# Side-chain substitutions in an antibody Fv against a DUF2019 protein

The target was a DUF2019 domain-containing protein from Thermogutta sp.: MEINDLEKLVQDYRTAALQTGLWNDAENANQAHDRLHKLYKILRTTPEGQEAISRLMADSDPYVRLWAASHSLFWKPDDARKVLEQIAACGGLLGFDAEMVLKEFDAGRLTFDY

The starting Fv, numbered sequentially along each chain, was: VH: EVQLVESGGGLVQPGKSLKLSCEASGFRLKYAELHWVRQAPGRGLESVAYISPILGFPKYADAVKGRFTVSRDNAKNLLFLQMNILKSEDTAMYYCARGREPMKYWGQGTMVTVSS VL: DIQMTQSPSSLPASLGDRVTINCQASQDIGNYLNWYQQKPGKAPKLLIYYADNLADGVPSRFSGSGSGRDSSFTISSLESEDIGSYYCQQNYNAPVTFGPGTKLEIK

Here is the predicted structure of the unmutated complex.
């Protein structure tokens, strides 16, 4: 994968993840989720794509961190867990989502294979 | 245009069950933050259940835990509320609402009356 | 669950009055506090989100403030169309919870 292609895919992933949190437009939210899932499926196939997602666990936006950590559970479980625990500790409905992602992961039920 | 339409309400005896439906249009339920909210006649709003946008995780109000279950059919764009062991205090108008904080879109409600 | 209270429960007011409704949470909820208006027989309508942000299409006479446990909602000059019930709602934790409501009436 070319470095310029990877950088664009990662930026598109970040933008889509952010837009899942800016949901004032139902159609935009649907499109953001579809784009995010598609980009995740591409990026997860290579170690450099996985690492690019995992770097986003340090992002300033909590929706970006939530998605990046949720995806990274499958290749960086220890780092991703810490991020999800931090999100859960901050509270809110996003914190509940983070808590439940961890519970489903620990039970072996979490999957993004769809 | 975003719309939510509840159905399945009615008169039911205490101890019985009822299943409510919410049909969504203009968006896909799969990715939506969803809520069931009820309002007893002449009273305020009470959140009953929440379903998260990521994997559809449910969270219930204490008053309905163990008796009510949310589910959804993403292919048909339907949200459900299964209400078991109904009590007179469950008598209310039931709304489904979409919101990623806060709840902007609401249905018009379906009335459930629990009476002997 | 986070308990919410509101005061007053009923508020008779005259056209043109400044109206204030208070809301209190059982714990610190930061700015995770929203306000809804409900007309009789209708579904609730979002007015204010995250304590002080005006929802799209809502008149500028409506405002909110507060953080932590205490929040308030103000109508700067009451109009006849503002009659209805008003609810605060926390979305800090799931399940979200509402205040008991304030019924606003023209006297």
């Amino acid at each position: 994968m070319e470095i310029n292609d990877l950088e664009k895919l990662v930026q598109d992933y970040r933008t889509a993840a952010l837009q899942t949190g800016l949901w004032n437009d139902a159609e935009n939210a649907n499109q953001a989720h579809d784009r995010l899932h598609k980009l995740y499926k591409i990026l997860r196939t290579t170690p450099e794509g996985q690492e690019a997602i995992s770097r986003l666990m340090a992002d300033s936006d909590p929706y970006v961190r939530l998605w990046a950590a949720s995806h990274s559970l499958f290749w960086k479980p220890d780092d991703a867990r810490k991020v999800l625990e931090q999100i859960a500790a901050c509270g809110g409905l996003l914190g509940f989502d983070a808590e439940m992602v961890l519970k489903e992961f620990d039970a072996g039920r979490l999957t993004f294979d769809y | 245009e975003v719309q939510l339409v509840e159905s399945g309400g009615g008169l039911v005896q205490p101890g019985k069950s009822l299943k409510l439906s919410c049909e969504a249009s203009g968006f896909r339920l799969k990715y939506a933050e969803l809520h069931w909210v009820r309002q007893a006649p002449g009273r305020g709003l009470e959140s009953v259940a929440y379903i998260s946008p990521i994997l559809g995780f449910p969270k219930y109000a204490d008053a309905v835990k163990g008796r009510f279950t949310v589910s959804r059919d993403n292919a048909k764009n339907l949200l459900f509320l299964q209400m078991n062991i109904l009590k007179s205090e469950d008598t209310a108008m039931y709304y489904c609402a979409r919101g990623r904080e806060p709840m902007k879109y609401w249905g018009q409600g379906t009335m459930v009356t629990v009476s002997s | 669950d986070i308990q919410m209270t509101q005061s007053p429960s009923s508020l008779p007011a005259s056209l043109g009055d400044r109206v204030t409704i208070n809301c209190q949470a059982s714990q610190d909820i930061g700015n995770y506090l929203n306000w809804y208006q409900q007309k009789p027989g209708k579904a609730p309508k979002l007015l204010i989100y995250y304590a002080d942000n005006l929802a799209d299409g809502v008149p500028s006479r409506f405002s909110g403030s507060g953080s932590g446990r205490d929040s308030s909602f103000t109508i700067s000059s009451l109009e006849s169309e503002d009659i209805g019930s008003y609810y605060c709602q926390q979305n800090y934790n799931a399940p979200v919870t509402f205040g008991p409501g304030t019924k606003l009436e023209i006297k």

All structures and changes in binding were predicted computationally, and none was confirmed by measurement.

Trial 1. Heavy Y31T + H35I + E101V replaced Tyr31, which lay against target His33 and hydrogen-bonded to Asp34, along with His35, which had no stable contact, and Glu101, which grazed target Trp23. Our model suggested that the combination hindered recognition of the target. The Fv could no longer be placed reliably, and no single substitution could be blamed.

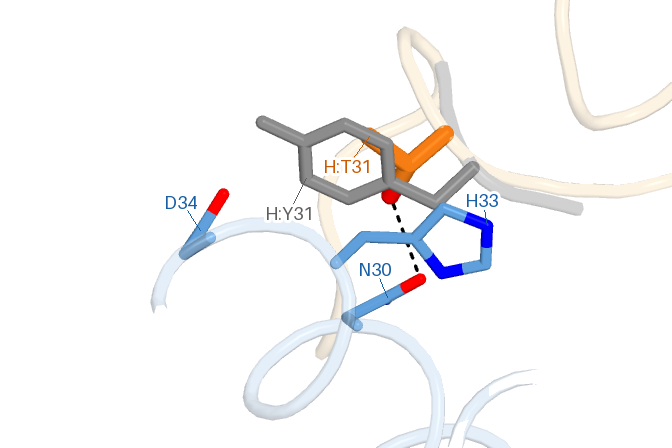
Heavy Y31T is shown with the old side chain in gray, the new one in orange, and target Asn30, His33 and Asp34 in blue. Only one of the repeated predictions is pictured each time, with dashes for its possible hydrogen bonds; the description keeps to bonds found in a majority of the models.

Trial 2. Heavy S52G removed a CDR-H2 hydroxyl that hydrogen-bonded to target Asp97. The mutant was classified as affinity-reducing in the prediction. Its position on the target became uncertain, perhaps because glycine both lost that bond and loosened the loop.

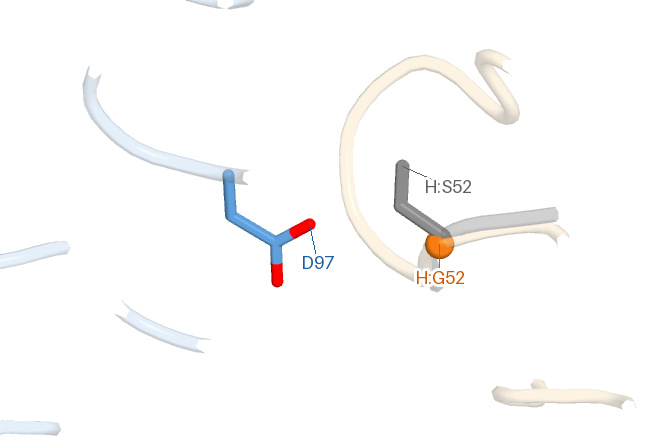
Heavy S52G is shown with target Asp97.

Trial 3. Light N93R replaced a CDR-L3 asparagine that only brushed target Gly91, Gly92 and Leu93. There was reason to expect much stronger binding, and this became the best design so far. Arg93 hydrogen-bonded to the backbone of target Ala89. Carbonyls at the end of a helix often lack partners, and the long, positive side chain probably supplied one.

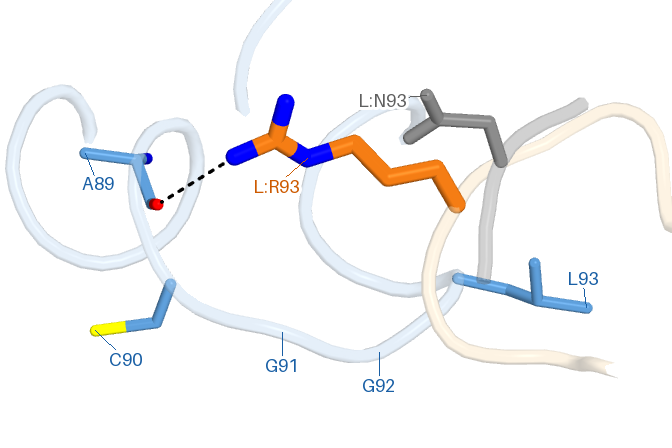
Light N93R is shown with target Ala89, Cys90, Gly91, Gly92 and Leu93.

Trial 4. Heavy Y31H changed the CDR-H1 ring resting on target His33. Our model suggested little effect on recognition, and the substitution was not kept. Histidine rested on the same residue, so a smaller ring apparently sufficed.

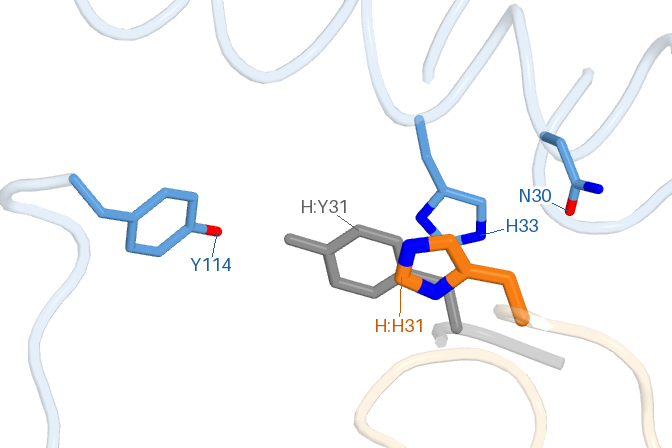
Heavy Y31H is shown with target Asn30, His33 and Tyr114.

Trial 5. Heavy I54F altered a CDR-H2 residue that touched target Leu66, Trp67 and Asp97. The prediction classed the mutant as affinity-enhancing, and it was carried forward. Phe54 kept those contacts and reached target Val101, probably filling this largely hydrophobic site more completely.

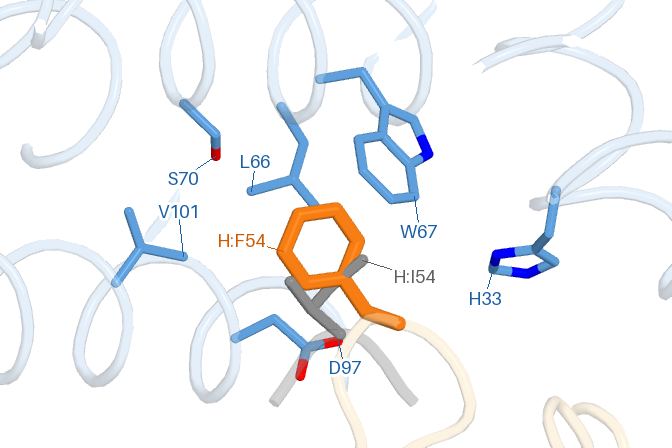
Heavy I54F is shown with target Leu66, Trp67, Asp97 and Val101.

Trial 6. Heavy E33D shortened a CDR-H1 side chain that grazed target Leu93. Binding was expected to be weaker, so glutamate stayed. Aspartate made the same marginal contact, but heavy Arg100 traded its hydrogen bond to the target Thr20 backbone for a salt bridge with Asp97, and light Val96 lost target Leu93. The cost may therefore have been indirect.

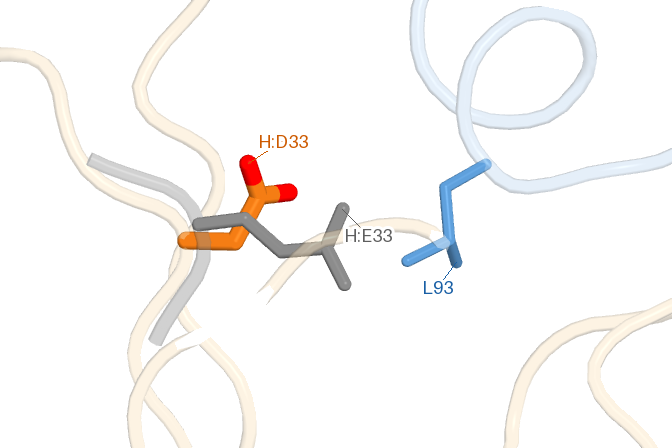
Heavy E33D is shown with target Leu93.

Trial 7. Heavy Y31R + Y50A and light Y32H replaced three tyrosines. Heavy Tyr31 touched target Asn30 and His33, heavy Tyr50 covered target Leu93 and Phe96, and light Tyr32 lay on target Gly91 and Gly92, hydrogen-bonding to the Gly91 backbone. Our model suggested that recognition was severely hindered, and the set was discarded. Arg31 hydrogen-bonded to target His33, but Ala50 made no lasting contact and His32 only skimmed target Cys90. Lost aromatic packing was a plausible cause, although the individual effects were not separated.

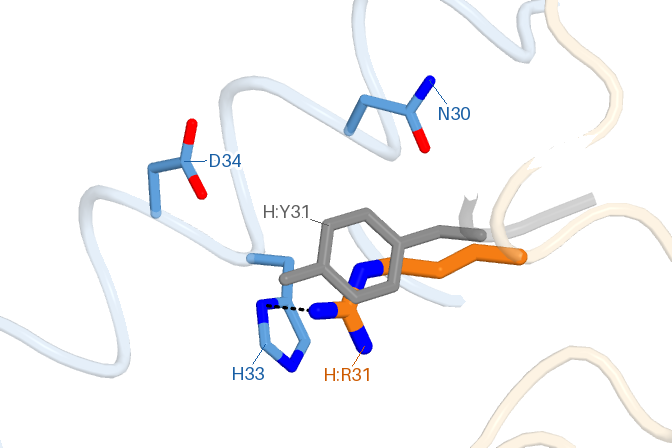
Heavy Y31R is shown with target Asn30, His33 and Asp34.

Trial 8. Heavy K59R changed a CDR-H2 lysine lying against target Phe96. The predicted classification was affinity-reducing, and lysine was retained. Arginine still touched Phe96, but light Ala94 lost that ring and light Tyr32 lost its packing on target Gly91 and Gly92. The broader tip may have displaced the neighboring light chain.

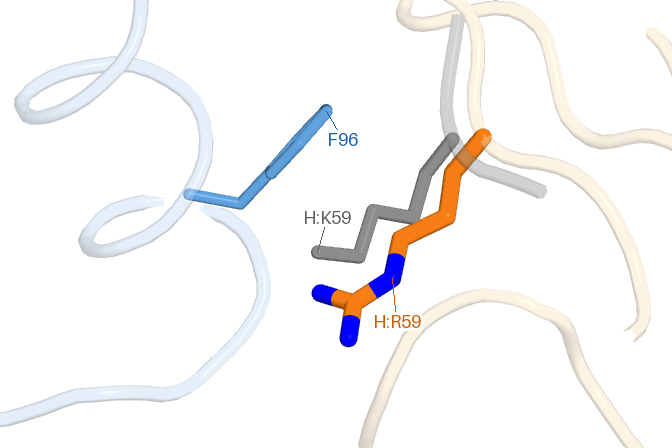
Heavy K59R is shown with target Phe96.

Trial 9. Heavy R28I replaced a CDR-H1 arginine that formed salt bridges with target Glu27 and Asp34 and touched Asn30. There was reason to expect binding to be neither stronger nor weaker, and the best design so far stood. Isoleucine kept only the Asn30 contact. The salt bridges apparently contributed little, as is common for solvent-exposed charges.

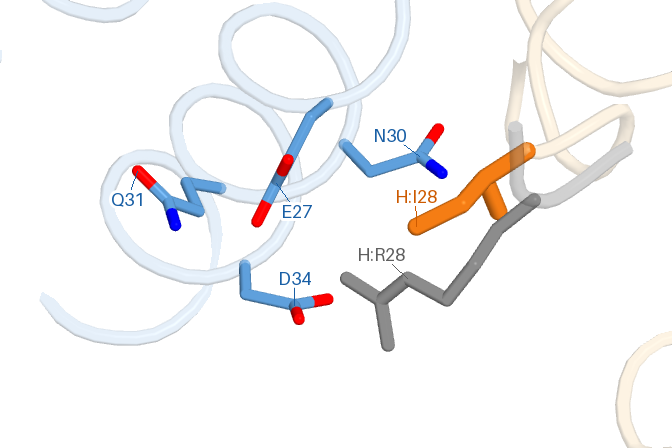
Heavy R28I is shown with target Glu27, Asn30 and Asp34.

Trial 10. Heavy F54V replaced the ring that contacted target Leu66, Trp67, Asp97 and Val101. Our model suggested poorer recognition, so phenylalanine remained. Valine gained a backbone hydrogen bond to Asp97 but reached neither Leu66 nor Val101. Like the earlier isoleucine, it seemed too small to fill the site.

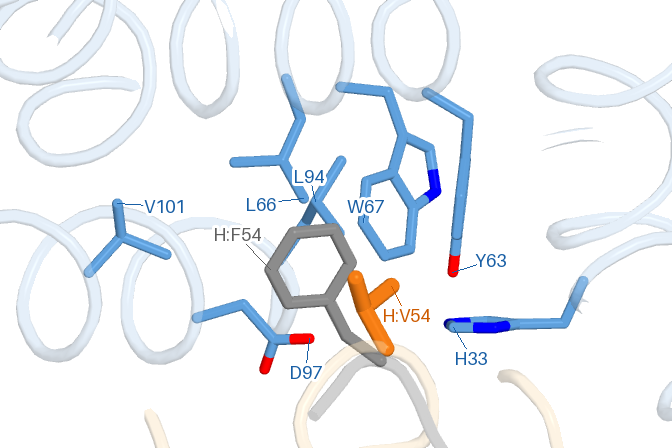
Heavy F54V is shown with target Leu66, Trp67, Asp97 and Val101.

Trial 11. Heavy Y50M exchanged the CDR-H2 tyrosine on target Leu93 and Phe96 for a flexible side chain. The mutant was predicted to be strongly affinity-reducing and was set aside. Methionine touched only Phe96, suggesting that a broad, rigid ring was better at spanning both residues.

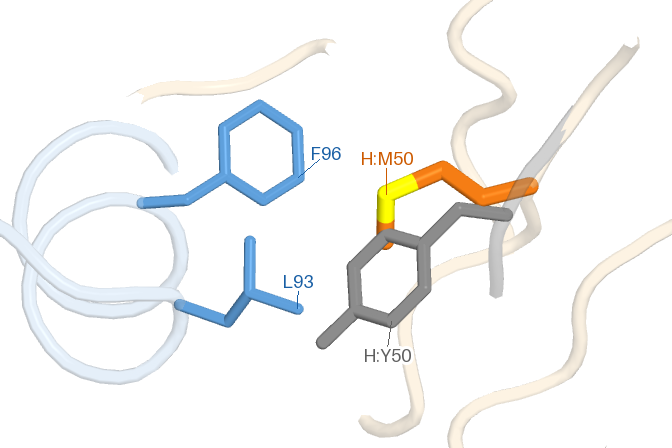
Heavy Y50M is shown with target Leu93 and Phe96.

Trial 12. Heavy K59I placed a branched, uncharged residue where lysine touched target Phe96. There was reason to expect much weaker binding, and the substitution was dropped. Isoleucine kept that contact, while heavy Arg100 lost its bond to target Thr20. The contacts did not readily explain so large a loss, but with arginine also disfavored, lysine's slender shape and charge may both have mattered.

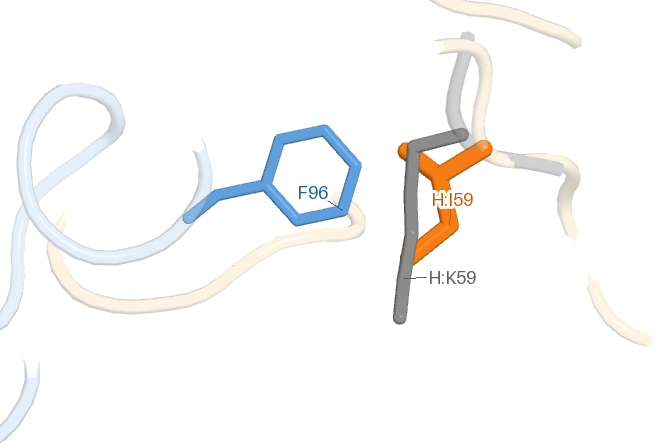
Heavy K59I is shown with target Phe96.

Trial 13. Heavy R100K changed a CDR-H3 arginine that hydrogen-bonded to the backbone of target Thr20 and Gly21 and leaned on Trp23. Our model suggested essentially unchanged recognition, and arginine stayed. Lysine preserved both bonds while packing against Gly21 instead, so either positive donor seemed adequate.

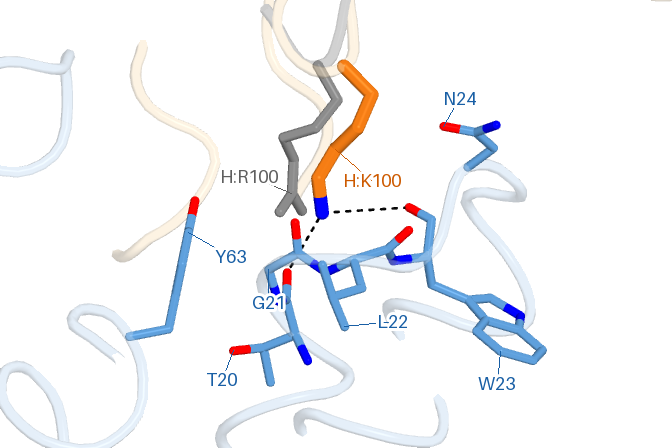
Heavy R100K is shown with target Thr20, Gly21 and Trp23.

Trial 14. Heavy R28S + Y31H and light A94L altered both chains. Heavy Arg28 paired with target Glu27 and Asp34, heavy Arg28 and Tyr31 both touched target Asn30, and Tyr31 also met target His33. Light Ala94 touched target Phe96. The mutant was classified as affinity-enhancing in the prediction and became the best design so far. Ser28 made a backbone hydrogen bond to target Asn30, His31 added a hydrogen bond to target His33, and Leu94 covered target Leu93 as well as Phe96. The extra hydrophobic contact may have helped, but A94L was never tested alone.

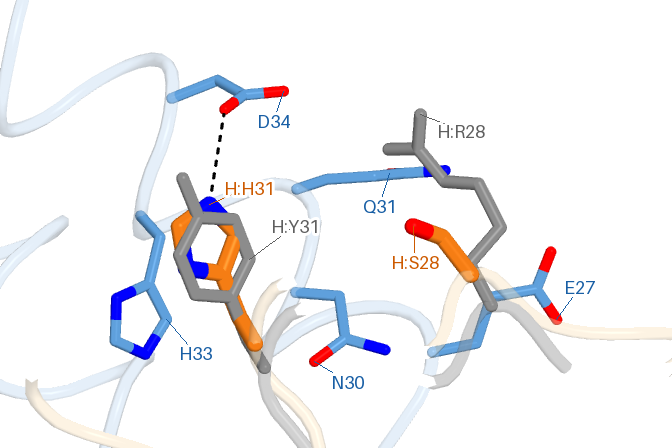
Heavy R28S + Y31H is shown with target Glu27, Asn30, His33 and Asp34.

Trial 15. Heavy Y50F + P53Y + R100L replaced Tyr50 on target Leu93 and Phe96, Pro53, whose backbone bonded to target His33, and Arg100, which bonded to target Thr20 and touched Trp23. Binding was expected to be far weaker, and none of the three was kept. Phe50 preserved its packing, Tyr53 met target Thr20, His33 and Tyr63, and Leu100 lay along target Gly21 to Trp23. However, the hydrogen bonds from heavy positions 53 and 100 and from light Arg93 disappeared. The added packing apparently did not compensate.

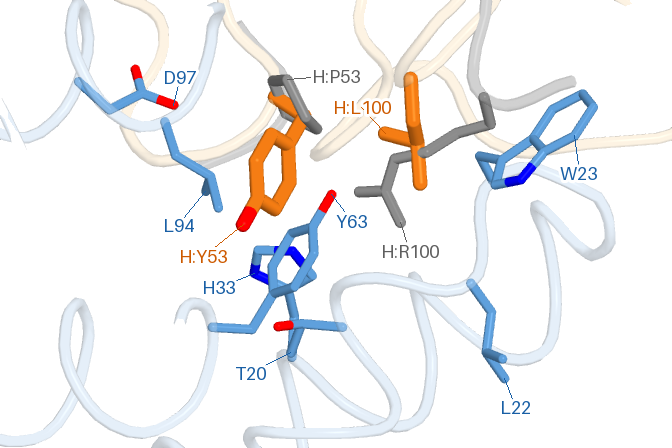
Heavy P53Y + R100L is shown with target Thr20, Trp23, His33 and Tyr63.

Trial 16. Heavy S52T and light Y49F + R93K were chemically conservative. Heavy Ser52 bonded to target Asp97, light framework Tyr49 grazed target Trp23, and light Arg93 bonded to the backbone of target Ala89 and Cys90. Our model suggested greatly impaired recognition, and the set was rejected. Thr52 kept its bond and added packing on target Phe96 and Asp97, whereas Phe49 and Lys93 had no persistent contacts. Losing arginine's bonds was a plausible cause, consistent with trial 3, but was not isolated here.

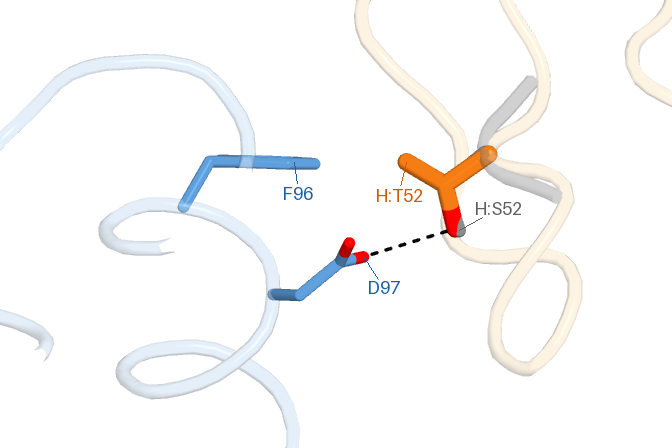
Heavy S52T is shown with target Phe96 and Asp97.

Trial 17. Light Y50W enlarged a CDR-L2 residue with no stable target contact. The predicted classification was affinity-neutral, and tyrosine was retained. Tryptophan reached target Trp23, but this new contact evidently added little.

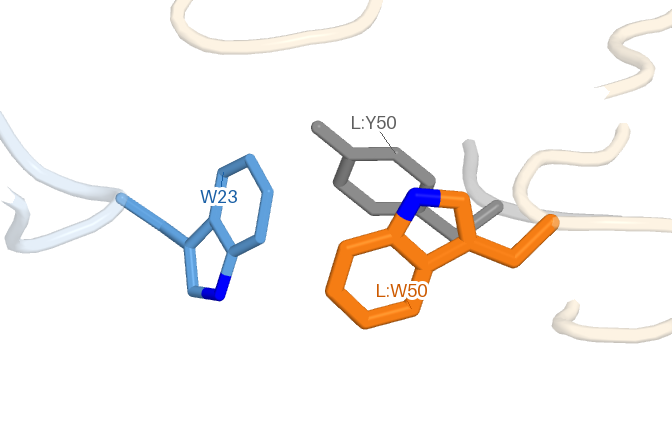
Light Y50W is shown with target Trp23.

The best design overall came from trial 14 and carried heavy R28S + Y31H + I54F and light N93R + A94L. It had a confidently modelled interface and was predicted to bind far better than the starting Fv.

Its sequence was: VH: EVQLVESGGGLVQPGKSLKLSCEASGFSLKHAELHWVRQAPGRGLESVAYISPFLGFPKYADAVKGRFTVSRDNAKNLLFLQMNILKSEDTAMYYCARGREPMKYWGQGTMVTVSS VL: DIQMTQSPSSLPASLGDRVTINCQASQDIGNYLNWYQQKPGKAPKLLIYYADNLADGVPSRFSGSGSGRDSSFTISSLESEDIGSYYCQQNYRLPVTFGPGTKLEIK

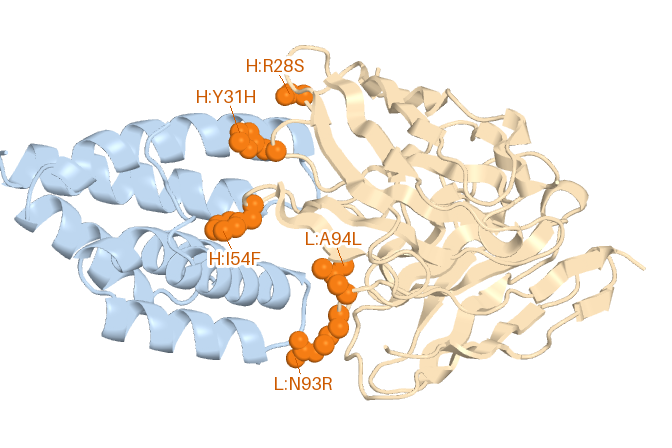
The final complex is shown with the target in pale blue, the Fv in pale orange, and the side chains that differ from the start as orange spheres.

The predictions favored an interface centered on the target helix bearing Leu93, Phe96, Asp97 and Val101. They preferred phenylalanine at heavy 54 to fill the site beside target Leu66 and Trp67, tyrosine at heavy 50 across target Leu93 and Phe96, serine at heavy 52 to bond to target Asp97, and lysine at heavy 59. Heavy Phe57 and light Leu94 extended the hydrophobic cover, although neither was tested separately. On either side, the favored design offered positive donors to the target backbone: arginine at light 93 for Ala89 and Cys90, and arginine at heavy 100 for Thr20, where lysine served about as well. Heavy 31 accepted tyrosine or histidine against target His33, and heavy 28 needed no charge.

The predictions argued against smaller side chains at heavy 33, 50, 52 and 54, and against arginine or isoleucine at heavy 59. They also gave no support to trading backbone hydrogen bonds for bulk, or to adding packing on target Trp23 for its own sake.